# Side-chain changes in a minibinder against ribosomal protein uS7

The target was small ribosomal subunit protein uS7.

Target sequence: MGRITSSRSQLIGDPRHHSLLASKFINCLMLDGKKTTAQRVFYDALEEIGKRHEGEETPIEVFEAALENIKPYIEVRSKRVGGASYQVPMQVNKARQQSLAIRWILAAVRDKKGRPMALKLADELLAGFKKEGAAYTKRENTHRMADANKAFAHFAW

Starting binder sequence: SMFLKAFAQLLREYREAGGDANKVYRAFKRFLRKLIEVAKADPSDKEFRAQLHPFAKDALDYLRGKFGENEEYREAVEILKKIQ

Computed backbone of the complex, before any changes:
């Protein structure tokens, strides 16, 4: 008969009441103040993950792990000194790590066409869980550039 | 990754140059040419691609300050323009 959702899985995966990360994600997914629509997209994505994920993790655990995998720990920022611009590697604080991961997932999902948003979100989250996908690639590129700038500082002296 | 490999090679060649300005700038020109290939390898990550030119410009400006402006430097400047 279709979707399989247990009582325990619904309680654990209920972002309205038990996951601050999911609540923040839904707020960022929301367009034009349509929170109910964003919630439905998010919950439908979790349901799709539940149908496709073959591990022991619940859909909300897959979501949280994917977010953790996509969080960057270092990035470059531009700094001006005396009219010159420099690329400076900087540690990323926890709040910004979360914001960047969410932003990258949503950008990856919104750029794709021809599929329901919930399915695109499930695809990206399942990929991120496996340390793959567009958002994860963005994280890796961010780290590559930051690592190069760190090494350049040593090169310079 | 292609970017990290290119950068690692530059660092090795820089150390091998022993302070010779011409060898340094020739190594940097090789690095710049590899960055053009890096930009082509992942066209979908526009933010990463956009960071390649500022990174290379900062590095070239540093080298100019340390080694001065010579013919190899001027050639490197022309190659850098192609990363834009």
């Amino acid at each position: 008969m279709g979707r399989i959702t247990s009582s325990r899985s619904q309680l654990i995966g209920d972002p309205r009441h038990h996951s601050l990360l999911a609540s923040k994600f839904i707020n960022c997914l929301m367009l034009d103040g349509k929170k109910t629509t964003a919630q439905r997209v998010f919950y439908d994505a979790l349901e799709e993950i539940g149908k496709r994920h073959e591990g022991e993790e619940t859909p909300i655990e897959v979501f949280e792990a994917a977010l953790e995998n996509i969080k960057p720990y270092i990035e470059v920022r531009s700094k001006r000194v005396g009219g010159a611009s420099y690329q400076v590697p900087m540690q990323v604080n926890k709040a910004r790590q979360q914001s960047l991961a969410i932003r990258w997932i949503l950008a990856a999902v919104r750029d794709k066409k021809g599929r329901p948003m919930a399915l695109k979100l499930a695809d990206e989250l399942l990929a991120g869980f496996k340390k793959e996908g567009a958002a994860y690639t963005k994280r890796e590129n961010t780290h590559r550039m930051a690592d190069a700038n760190k090494a350049f500082a040593h090169f310079a002296w | 990754s292609m970017f990290l490999k290119a950068f690692a090679q530059l660092l090795r060649e820089y150390r091998e140059a022993g302070g010779d300005a011409n060898k340094v700038y020739r190594a940097f020109k090789r690095f710049l040419r590899k960055l053009i290939e890096v930009a082509k390898a992942d066209p979908s990550d526009k933010e990463f691609r956009a960071q390649l030119h500022p990174f290379a410009k900062d590095a070239l400006d540093y080298l100019r300050g340390k080694f001065g402006e010579n013919e190899e430097y001027r050639e490197a400047v022309e190659i850098l323009k192609k990363i834009q």

All structures and binding outcomes here came from computed models of the complex, and none was measured.

## Step 1: F48N

Of the starting design and the F48N variant, the better predicted binder was the starting design, which remained the running best. Phe48, in the binder's third helix, had rested against the target's Asn141 and Met145. With asparagine there, the binder could not be placed reliably, perhaps because a small polar amide cannot cover a methionine as a phenyl ring does.

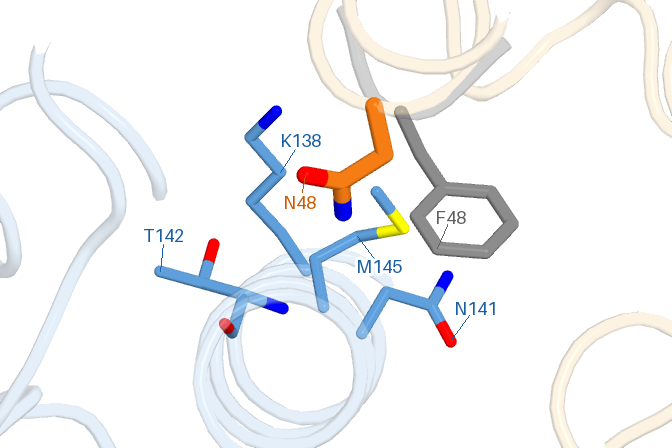
F48N, with the old side chain in gray, the new one in orange, and target residues Lys138, Asn141, Thr142 and Met145 in blue. The close-ups each come from a single predicted structure, whose polar contacts are dashed; the description keeps to bonds found in a majority of the models.

## Step 2: Y62K

For predicted binding, Y62K was highly beneficial, and the variant became the running best. Tyr62 in helix 3 had touched the target's Phe152 and Ala156 and hydrogen-bonded to the Ala156 backbone. Lysine kept only the Phe152 contact, but the binder's Leu63 now reached that ring too, and its Lys66 took over the backbone bond. Removing the bulky tyrosine may have let these neighbours settle closer.

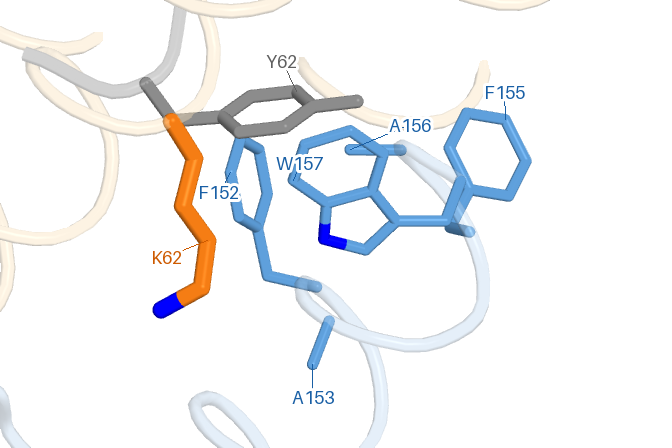
Y62K beside target residues Phe152, Phe155, Ala156 and Trp157.

## Step 3: F48T

Modelled with the target, the F48T variant seemed a much weaker binder than the running best. Threonine only grazed the target's Asn141 and lost Met145 altogether. Its short, branched side chain probably could not span the gap that phenylalanine had filled.

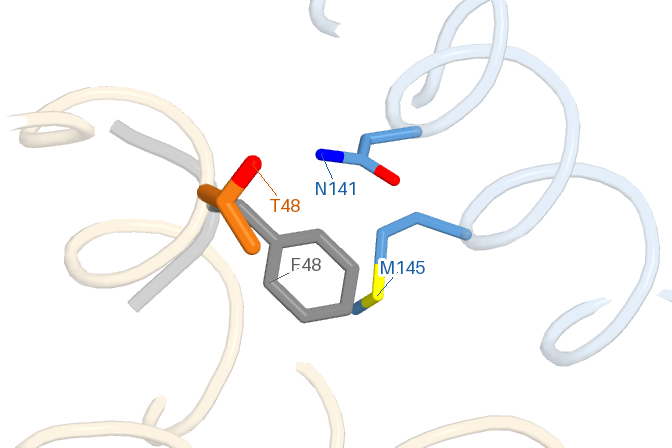
F48T with the target's Asn141 and Met145.

## Step 4: K62V

Between the running best and the K62V variant, the prediction favored the running best. Valine met the target's Phe152 just as lysine had, so the contacts did not explain the drop. Lysine's flexible reach and greater tendency to form helices may have suited this position better.

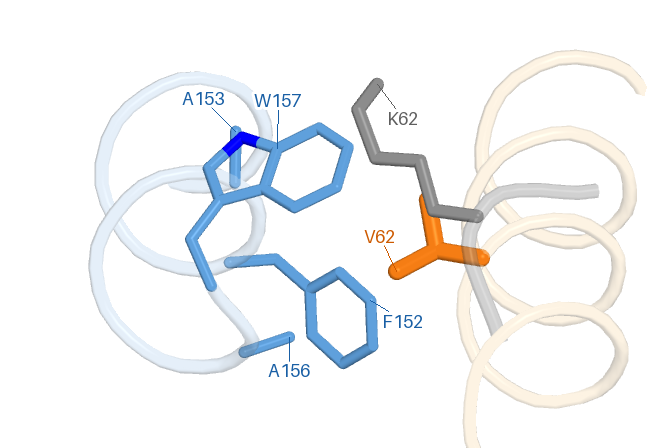
K62V near target residues Phe152, Ala153, Ala156 and Trp157.

## Step 5: P54F

P54F was beneficial for computed binding and was carried forward alongside Y62K. Both proline and phenylalanine at this helix 3 position lay against the target's Gln87. Elsewhere, the binder's Leu4 gained contact with the target's Asp147 and Ala148, and binder Leu11 with target Trp157. In exchange, the binder's Glu47 and Leu63 stopped packing against the target's Lys138 and Phe152, respectively, and binder Lys66 lost its backbone bond.

Proline lacks the backbone amide hydrogen that helices use, so replacing it may have changed how the binder sat. The benefit need not have come from the ring itself.

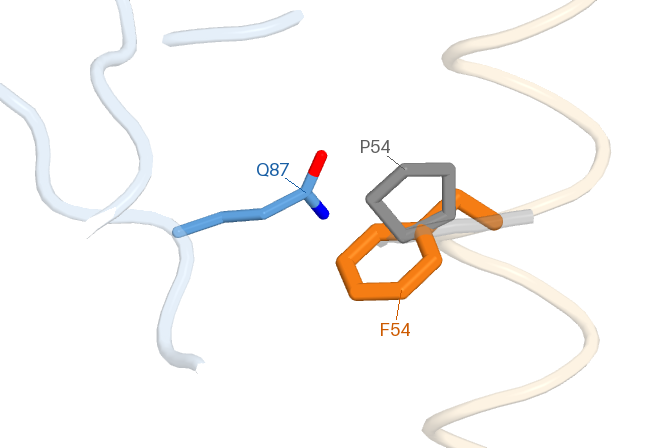
P54F next to the target's Gln87.

## Step 6: D45I

In the modelled complex, the D45I variant looked far weaker than the running best. Asp45, in a binder loop, had formed a salt bridge with the target's Lys138, whereas isoleucine found no lasting partner. The binder's Tyr14 and Asp58 gained contacts, while its Ser1 and Leu4 lost some. The likeliest cost was the missing negative charge opposite the lysine.

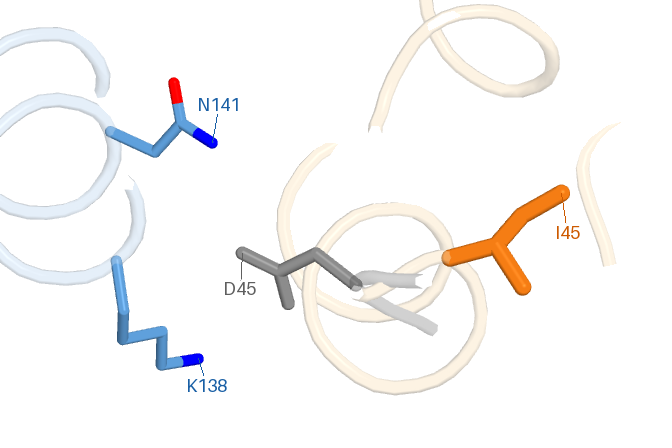
D45I with target residues Lys138 and Asn141.

## Step 7: F3M

Of the running best and the F3M variant, the running best was expected to bind better. Methionine in helix 1 reached the same target residues as phenylalanine: Arg144, Met145 and Ala148. However, the binder's Ser1 and Leu4 came away from Arg144, and its Phe7 from Ala148. The rigid ring may have seated this end of the helix better than a flexible chain could.

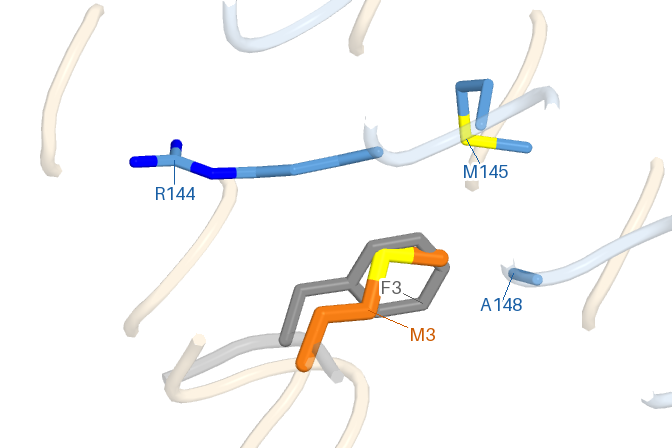
F3M among the target's Arg144, Met145 and Ala148.

## Step 8: Q51W

For predicted binding, Q51W was strongly detrimental. Gln51 in helix 3 had leaned on the target's Met145. Tryptophan kept that contact, reached the target's Ala148 and hydrogen-bonded to its Gln87. Yet the binder's Phe3 and Leu52 lost their hold on Met145, and its Leu4 on Ala148, suggesting that the large indole displaced neighbours that already fitted well.

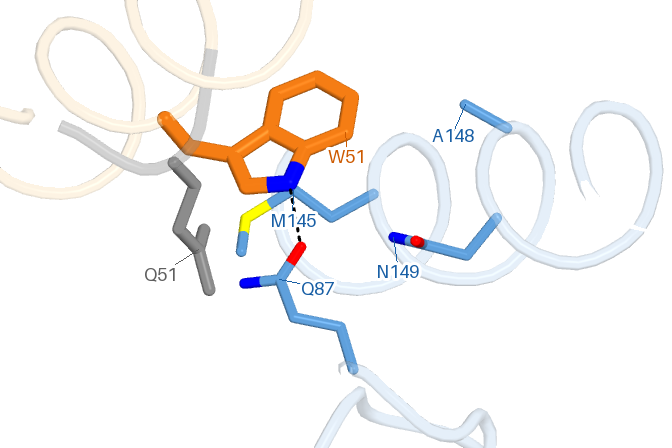
Q51W with target residues Gln87, Met145, Ala148 and Asn149.

## Step 9: F48H

The F48H variant, modelled on the target, appeared to bind more weakly than the running best. Histidine stayed against the target's Asn141 and added a hydrogen bond to it, but gave up Met145. The contacts that the binder's Leu4 and Leu11 had gained in step 5 also disappeared, although its Asp58 and Leu63 picked up others. A polar ring apparently could not replace the hydrophobic cover over the methionine.

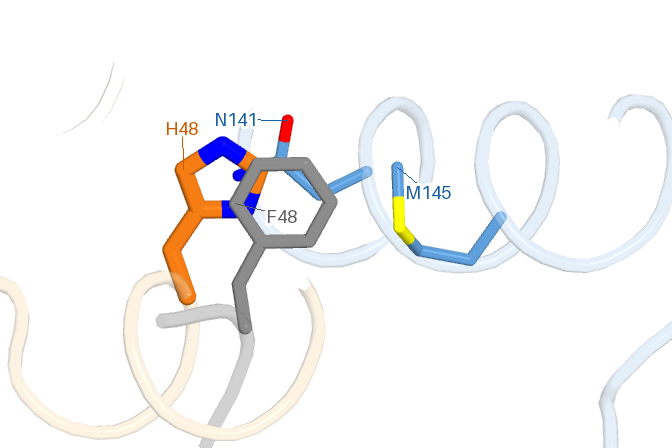
F48H beside the target's Asn141 and Met145.

## Step 10: S1Q

Set against the S1Q variant, the running best remained the better predicted binder. Ser1, at the binder's N-terminus, had nestled against the target's Arg144, which glutamine hardly reached despite its length. A compact residue may have fitted there more easily.

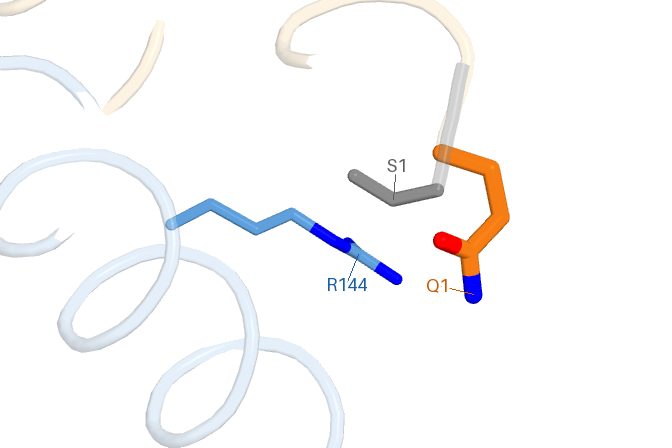
S1Q with target residue Arg144.

## Step 11: F55Y

F55Y was severely detrimental to modelled binding. Phe55 in helix 3 had sat against the target's Ala148, Asn149 and Phe152, and the tyrosine variant gave no trustworthy arrangement of the complex. Tyrosine adds only a hydroxyl, so this spot plausibly lacked either the room or a hydrogen-bond partner for it.

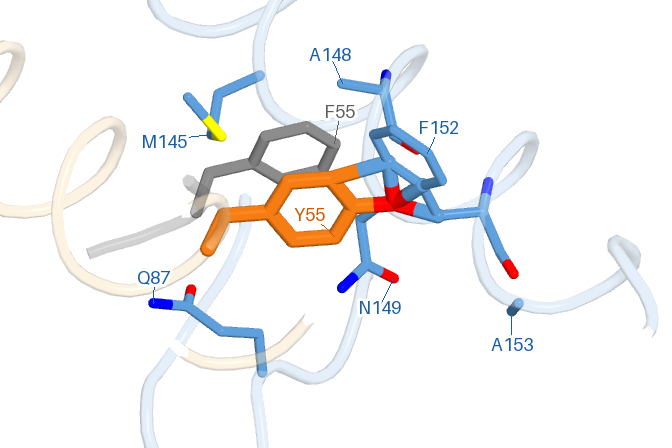
F55Y amid target residues including Met145, Ala148, Asn149 and Phe152.

## Step 12: S1W

In its computed complex, the S1W variant seemed a far poorer binder than the running best. Like glutamine, tryptophan merely brushed the target's Arg144, where serine had made close contact. Indole rings can stack on arginine, but the geometry at this chain end apparently did not favor it.

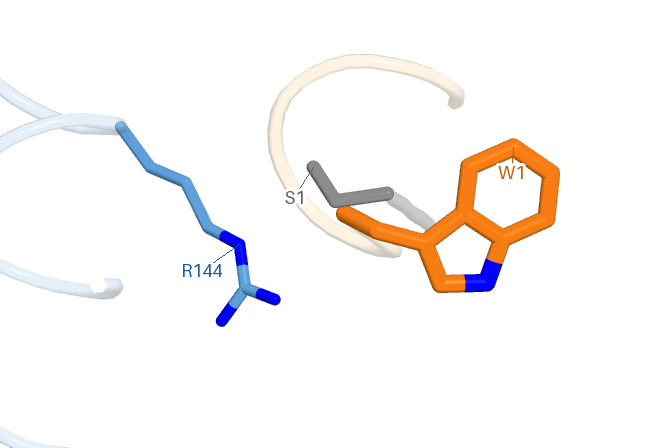
S1W next to the target's Arg144.

## Step 13: F48S

Of the running best and the F48S variant, the running best was predicted to bind much better. Serine removed the ring that had covered the target's Asn141 and Met145, and the binder's placement became uncertain. Together with asparagine, threonine and histidine, it pointed to a need for both bulk and hydrophobic surface at position 48.

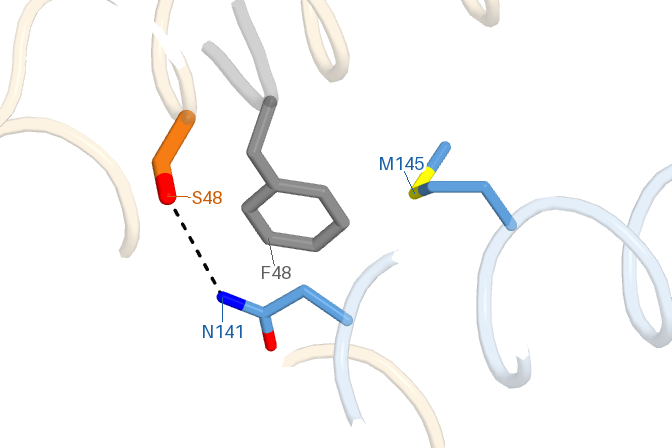
F48S with target residues Asn141 and Met145.

## Step 14: D42N

For computed binding, D42N was highly beneficial, and it joined Y62K and P54F in the running best. Both aspartate and asparagine in this binder loop hydrogen-bonded to the target's Asn141. The new interaction lay at the other end of the interface, where the binder's Tyr14 bonded to the backbone of the target's Trp157.

A neutral amide can both donate and accept hydrogen bonds and costs less to remove from water than a carboxylate. That may have helped, though the local contacts did not account for so large a gain.

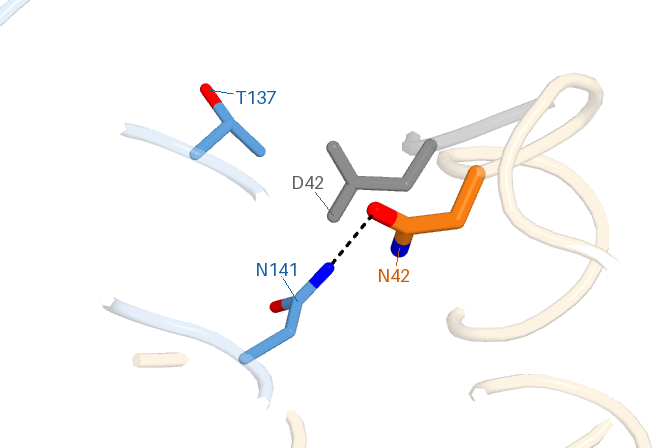
D42N near the target's Thr137 and Asn141.

## Step 15: A59V

Modelled in complex, the A59V variant seemed about as good a binder as the running best, and the change was not kept. Alanine and valine in helix 3 each touched the target's Phe152, and in the variant the binder's Asp58 did too. The position appeared to tolerate a little more bulk without profiting from it.

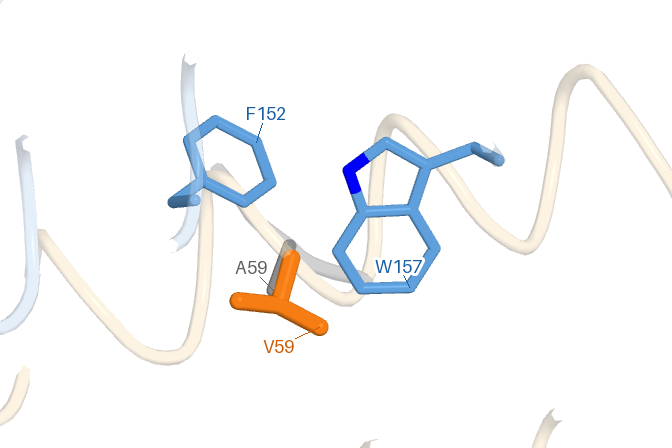
A59V with target residues Phe152 and Trp157.

## The final design: D42N, P54F and Y62K

The best design overall carried these three changes and was predicted to bind far better than the start, with a confidently modelled interface.

Final binder sequence: SMFLKAFAQLLREYREAGGDANKVYRAFKRFLRKLIEVAKANPSDKEFRAQLHFFAKDALDKLRGKFGENEEYREAVEILKKIQ

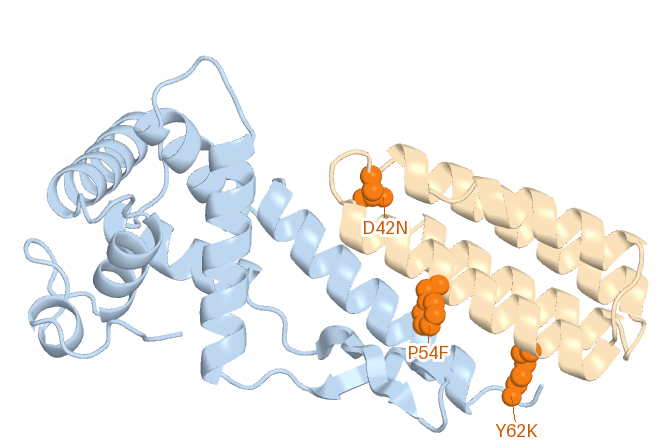
The whole final complex, with the target in pale blue, the binder in pale orange, and the D42N, P54F and Y62K side chains as orange spheres.

## What uS7 wants from a binder

The predictions favored hydrophobic cover along the target helix bearing Met145, Ala148 and Phe152, with phenylalanine at binder positions 3, 48 and 55. The binder's Leu4, Phe7, Gln51, Leu52 and Ala59 filled in around them. Further along, its Leu11, Tyr14, Lys62, Leu63 and Lys66 gathered around the target's Trp157, with Tyr14 and Lys66 bonding to its backbone.

At the polar end, the models preferred a neutral amide at binder position 42 facing the target's Asn141, and an acid at 45 facing its Lys138. Lysine did better than tyrosine or valine at 62. Phenylalanine did better than proline at 54, possibly through helix shape, since it made no steady target contact in the final model.

The predictions argued against smaller or polar residues at 48, methionine at 3, a hydroxyl on the ring at 55, a hydrophobic replacement for the acid at 45, and larger residues at 1 or 51. They favored preserving the fit around the target's Met145, even over gaining a hydrogen bond.